# Fitting a helical minibinder to a fibronectin type-III domain

The target is a fibronectin type-III domain-containing protein from Hydrogenivirga sp. 128-5-R1-1, possibly a single domain of it: MAVKSVSADRTSISERESIQISWEVSFSSVNGLYTAEVYISSTQDVPSPAYNYRLYTANCGNGSVYTCGTTGQVRCTYTAKFNGVPTFICNTISKSIPFTGNGYLVFRACIWDSNLRYVCNKKALPLRVN

The starting design is a 76-residue minibinder: NKEALIARYYELKRELERLKREYRAVKRASGGSASGKARMISILAQMNYVTYQMEKVEDQLMLYVDEDPNIRRIIQ

Modelled complex:
Amino acid sequence: MAVKSVSADRTSISERESIQISWEVSFSSVNGLYTAEVYISSTQDVPSPAYNYRLYTANCGNGSVYTCGTTGQVRCTYTAKFNGVPTFICNTISKSIPFTGNGYLVFRACIWDSNLRYVCNKKALPLRVN
Amino acid sequence: NKEALIARYYELKRELERLKREYRAVKRASGGSASGKARMISILAQMNYVTYQMEKVEDQLMLYVDEDPNIRRIIQ
Repeated sequence: MAVKSVSADRTSISERESIQISWEVSFSSVNGLYTAEVYISSTQDVPSPAYNYRLYTANCGNGSVYTCGTTGQVRCTYTAKFNGVPTFICNTISKSIPFTGNGYLVFRACIWDSNLRYVCNKKALPLRVN
Repeated sequence: NKEALIARYYELKRELERLKREYRAVKRASGGSASGKARMISILAQMNYVTYQMEKVEDQLMLYVDEDPNIRRIIQ
């Protein structure tokens, strides 16, 4: 499992703005599935606790049933800021992310390998959250 | 509700362990055959799906963490 690329159409996002996030991964199985995850983080790493800062997750794979495969994308909208806390909607899921300032969009992809290890890889992009 | 989410989380965790056992059994029995390899790939795909479902349940369970600190221990 490798993350070949991650890109976004902006490096700064404010209330009522949207960001398009796109990725490309490689994995060794034609019928394989991987989990795609998108985070906002103060560092280039997946934040801790990860679930508090996870904007989006998807089940991706080969076949027409999946909306993502070796490439994928998601559009997220910064819909509101309540008491200093941004809220984002990615597709239909709303998430409050307790972070503002200069940070990162972190994409992570994870898959079970043939040795029953859960293998992940990530890439980060700078993102200012106003 | 919280109790249903906890039960679902443990159900998914048991299913993940069952899939790992099945994978190992197929690997032992198949001797590297094409049909055995196809079955193993299918099991890995099922494990990815179960893991994805567990992560969704974890996100929902985090809504209860302030009222029940044991939630963090459960989803470690």

The site spans a target loop carrying S114, strand residues including T57, W112, L116 and Y118, and a helical segment carrying Y51. Binder helix 1 lies by the loop, helix 2 crosses the strands, and helix 3 reaches the helical segment. Every structure and binding verdict here comes from computation, not experiment.

Each round mutates the parent sequence, meaning the best design so far, and is judged against it.

## Beside the target's W112 and L116

Round 1. What does M47W, in helix 2, do to binding?

Prediction: M47W is predicted to diminish binding sharply. The binder's methionine rests against target W112 and L116, whereas the tryptophan variant cannot be placed reliably on the target. A large, rigid ring may not fit where a flexible chain does.

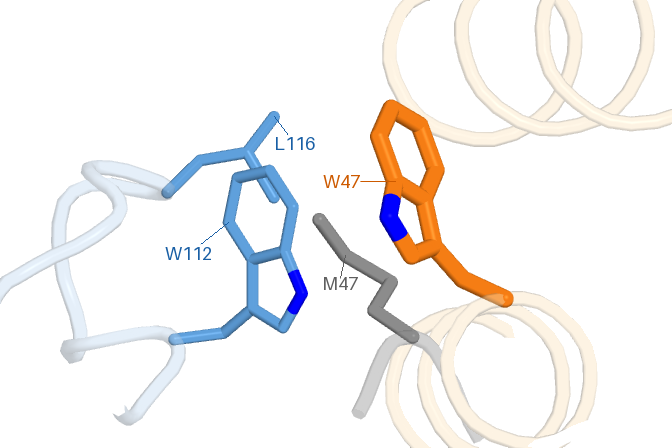
M47W beside target W112 and L116, with the old side chain gray, the new one orange and target residues blue. These views use one predicted model apiece and draw its polar contacts as dashes; the description keeps to bonds found in a majority of the models.

Round 2. How does M47Q fare at the same position?

Prediction: M47Q is predicted to be very harmful, and again no dependable binding arrangement emerges. Glutamine is close to methionine in size but ends in a polar amide. Together, the two mutations suggest that target W112 and L116 need a partner that is both slender and nonpolar.

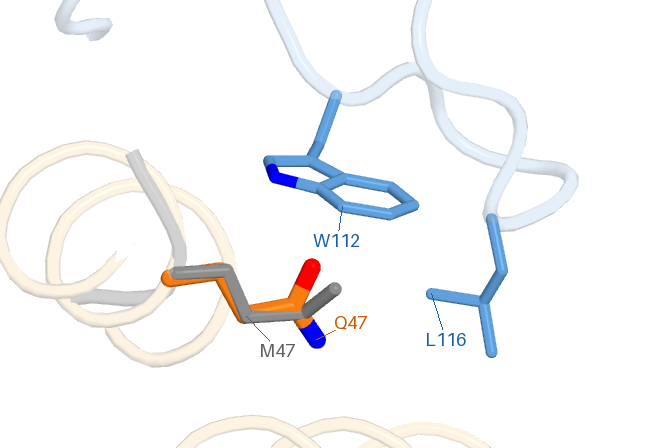
M47Q laid onto the parent's pose, with target W112 and L116.

## Along helices 1 and 2

Round 3. What follows from K20I+Y52L, with a mutation in each of these helices?

Prediction: K20I+Y52L is predicted to be harmless but no improvement, so the parent sequence stays. Binder K20 lies against target W112 and L116, while I20 only grazes L116. Binder Y52 covers target T57, A58 and N59, of which L52 keeps T57. The lost packing appears dispensable in this combination.

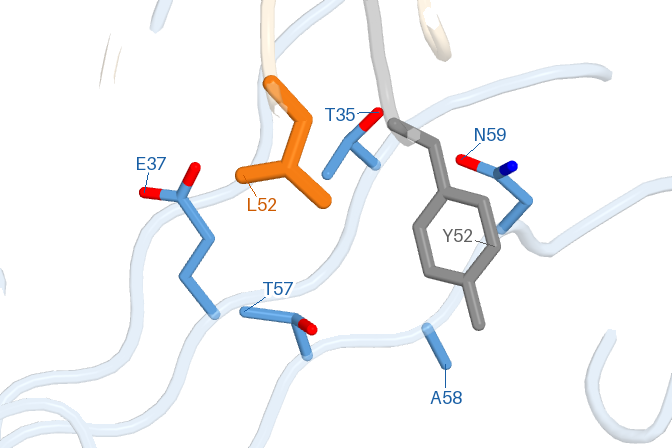
Y52L with target T35, E37, T57, A58 and N59.

Round 4. How does helix 1 respond to K20S+Y23K?

Prediction: The K20S+Y23K variant is predicted to bind far more weakly, and its placement is uncertain. In the parent, binder Y23 hydrogen-bonds to the backbone of target S114 and leans on S114 and L116. Lysine lacks that ring, and serine lacks the reach of binder K20. Either loss could be responsible.

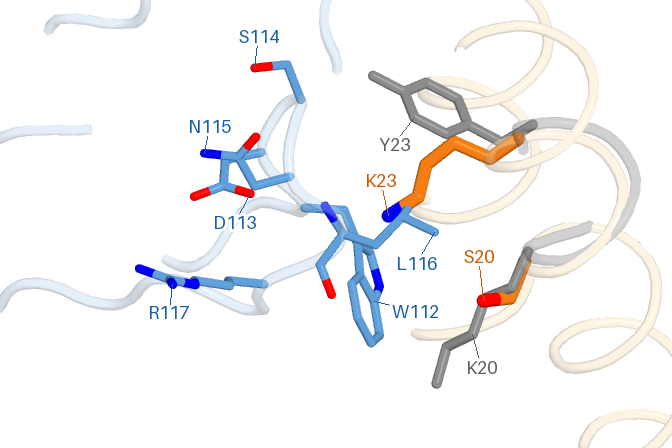
K20S+Y23K laid onto the parent's pose, with target residues W112 through R117.

Round 5. What is the effect of Y10R+Y52F, in helices 1 and 2 respectively?

Prediction: Y10R+Y52F is predicted to be harmful. Binder position 10 makes no lasting target contact with either side chain. Binder F52 sits against target Y51 and R54, away from the T57 to N59 stretch that the tyrosine covers. Y10R might disturb the binder's own fold, but this pair cannot show which mutation is at fault.

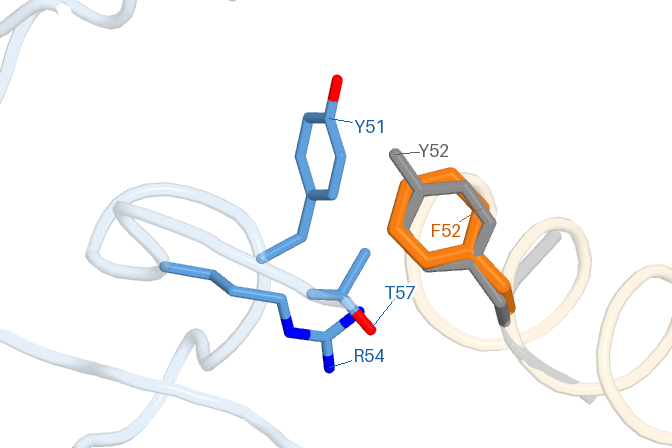
Y52F with target Y51, R54 and T57, the parent binder laid onto the new pose.

Round 6. What happens when L44Y puts an aromatic ring in helix 2?

Prediction: L44Y is predicted to diminish binding greatly. Binder L44 nestles against target W112 and D113, and the tyrosine variant finds no trustworthy position. The space probably suits a compact hydrophobic group better than a long ring with a polar tip.

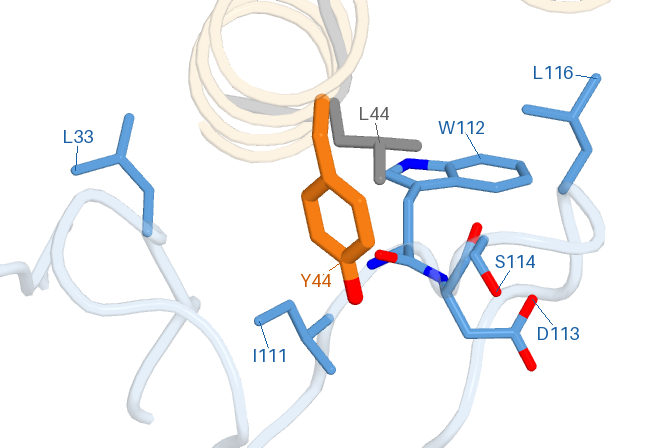
L44Y laid onto the parent's pose, with target L33, I111, W112, D113, S114 and L116.

Round 7. Does K27Y, in helix 1, alter binding?

Prediction: With K27Y, the design is predicted to bind much more weakly. Binder K27 just brushes target S114 and N115, and Y27 holds no consistent contact. Elsewhere, binder L44 picks up target V30, and binder Y52 loses target T57. These small changes do not explain so large a drop.

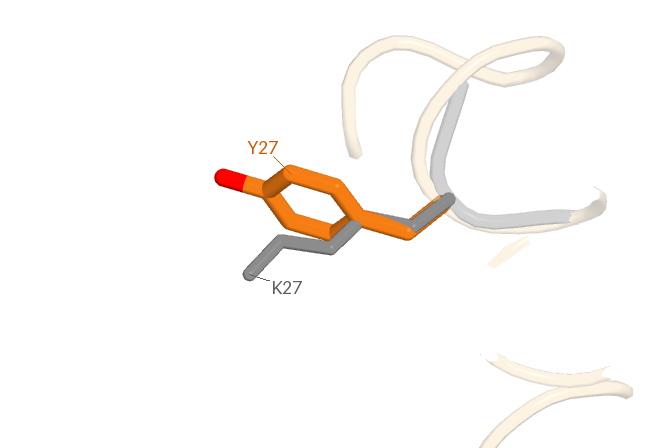
K27Y, the parent binder laid onto the new pose, with no target residue near enough to draw.

Round 8. What comes of shortening an acidic side chain in helix 2 with E55D?

Prediction: E55D is predicted to leave binding about the same and is not kept. Binder E55 hydrogen-bonds to target Y118 but sits near the negative charge of target E37. Aspartate gives up the hydrogen bond and remains close to E37, so any repulsion presumably persists.

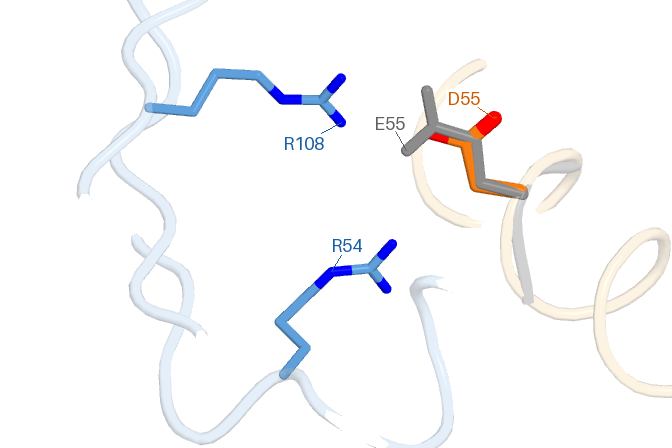
E55D with target R54 and R108, the parent binder laid onto the new pose.

Round 9. How does the design fare with L16V+Y23R, both in helix 1?

Prediction: L16V+Y23R is predicted to be severely harmful, leaving no reliable model of the complex. Valine shortens the binder side chain that touches target W112, and arginine replaces the ring lying on target S114 and L116. As in round 4, binder Y23 gives way to a positive residue, which casts suspicion on that swap without isolating it.

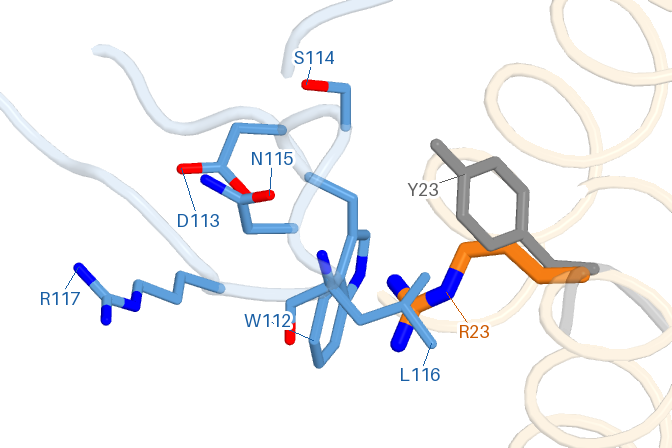
Y23R laid onto the parent's pose, with target residues W112 through R117.

## The target strands carrying T35 and W112

Round 10. What do the hydrophobic mutations N48M+T51F do in helix 2?

Prediction: N48M+T51F is predicted to diminish binding. Binder N48 only skims the target, while M48 presses on target L33, Y34, T35 and N59. Binder F51 touches target W112 and Y118 but lacks the threonine's hydrogen bond to W112, and binder L44 loses W112 too. The added packing may not repay what is lost around that tryptophan.

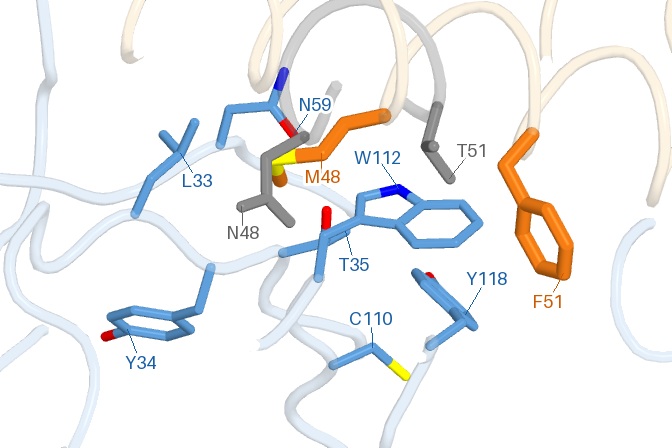
N48M+T51F with target L33, Y34, T35, N59, C110, W112 and Y118.

Round 11. What does L16S, in helix 1, do by itself?

Prediction: L16S is predicted to be harmless, and the parent sequence is unchanged. Serine drops the leucine's contact with target W112 at little apparent cost. This makes Y23R the likelier culprit in round 9, although valine and serine need not behave alike.

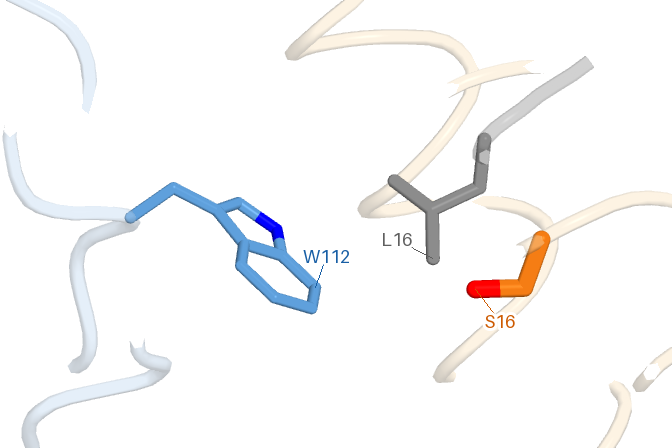
L16S with target W112.

Round 12. What results from N48Q+Y52F in helix 2?

Prediction: The N48Q+Y52F variant is predicted to bind far more tightly and becomes the parent sequence. Where asparagine makes only glancing contact, binder Q48 hydrogen-bonds to target T35 and the backbone of C110 and W112, and rests on target L33 and Y34. Binder F52 keeps the tyrosine's contacts with target T57, A58 and N59. Binder E55 now lies against target E37 and T57, hydrogen-bonding to T57.

Glutamine's extra methylene plausibly carries its amide within reach of the strands. The contacts point to N48Q, but neither mutation is tested alone.

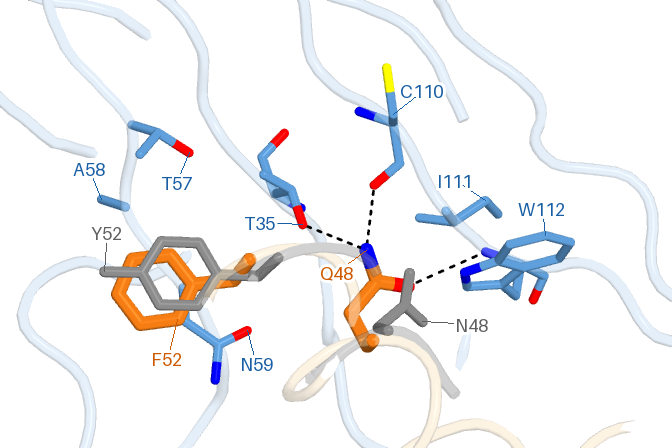
N48Q+Y52F with target T35, T57, A58, N59, C110, I111 and W112.

## Around the target's E37, Y51 and R54

Round 13. How does E58W, farther along helix 2, affect binding?

Prediction: E58W is predicted to be harmful. Binder E58 forms a salt bridge with target R54, while tryptophan finds no stable partner. Binder D59 gains contact with target Y51, but binder E55 loses its packing against target E37 and T57 and its hydrogen bond to T57. The charge pair may help seat this part of the helix.

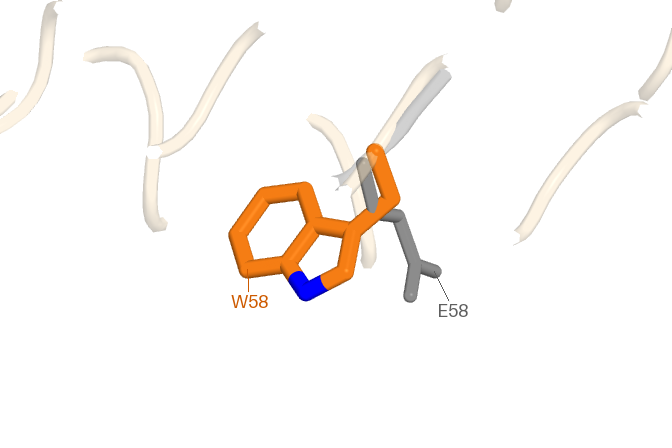
E58W, the parent binder laid onto the new pose, with no target residue close enough to show.

Round 14. What does Q48N+F52D do to the helix 2 interface?

Prediction: Q48N+F52D is predicted to diminish binding. Binder N48 hydrogen-bonds to target T35, N59 and W112 but lacks glutamine's backbone bonds. Binder D52 trades the ring's packing for a salt bridge with target R54.

The binder also shifts. Its L44, E55 and K56 gain contacts with target N31, R108 and Y51 respectively, while its Y23 leaves target S114 and its L44 leaves target D113. The new contacts apparently do not make up for the old fit.

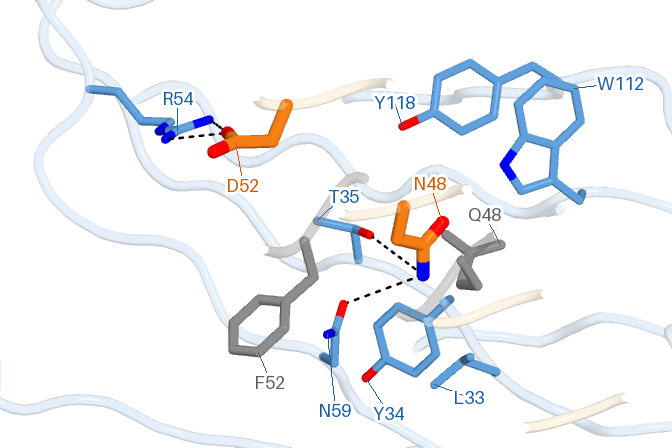
Q48N+F52D with target L33, Y34, T35, R54, N59, W112 and Y118.

Round 15. What is the outcome of E55H, in helix 2?

Prediction: E55H is predicted to boost binding and joins the parent sequence. Like the glutamate, binder H55 lies against target E37, R54 and T57, but it hydrogen-bonds to E37 instead of T57. Binder Q48 loses its contact with target L33. The gain likely comes from turning a like-charge repulsion into a hydrogen bond, which E55D does not do.

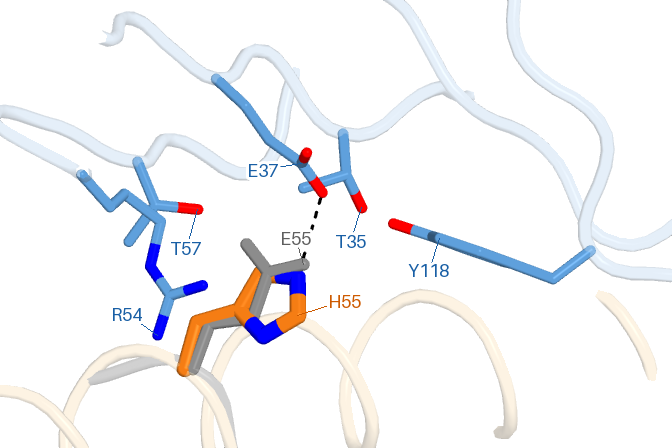
E55H with target T35, E37, R54, T57 and Y118.

Round 16. What does the charge reversal R72E do in helix 3?

Prediction: R72E is predicted to be roughly neutral and is not carried forward. Binder R72 hydrogen-bonds to target N52, whereas glutamate only brushes target Y51 and N52. That bond seems to contribute little.

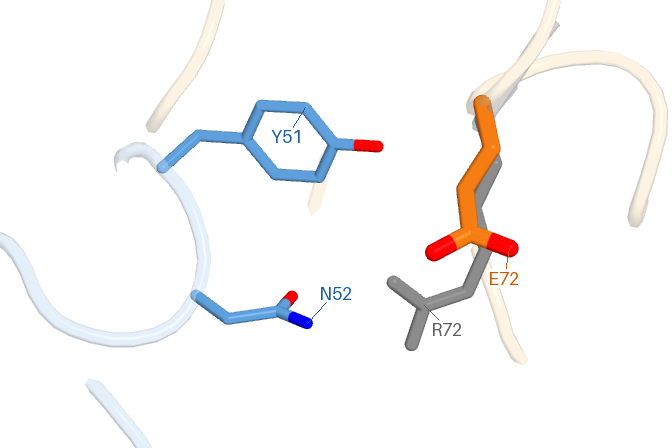
R72E with target Y51 and N52.

## The whole interface

The best design carries N48Q+Y52F+E55H and is predicted to bind far more tightly than the start, with a confidently modelled interface: NKEALIARYYELKRELERLKREYRAVKRASGGSASGKARMISILAQMQYVTFQMHKVEDQLMLYVDEDPNIRRIIQ

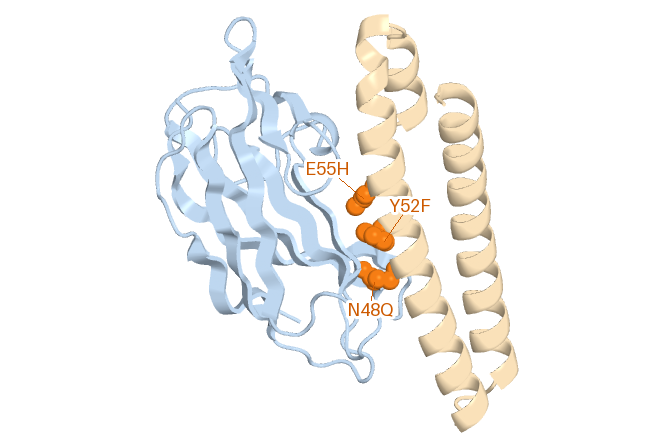
The final complex, with the target pale blue, the binder pale orange and the side chains changed by N48Q+Y52F+E55H as orange spheres.

Around target W112 and L116, the predictions favor keeping the binder's nonpolar L44 and M47, and probably the aromatic Y23 by the loop and the small hydrogen-bonding T51. Across the strands, they favor binder Q48, whose amide reaches the target backbone, together with the ring of F52. They also favor a hydrogen-bonding histidine over an acid at binder position 55, facing target E37, and glutamate at 58, facing target R54.

Binder positions 16 and 72 appear more forgiving. The predictions disfavor large aromatic residues at binder positions 27, 44, 47 and 58, a polar amide at 47, the hydrophobic pair N48M+T51F and, less certainly, a positive residue at 23.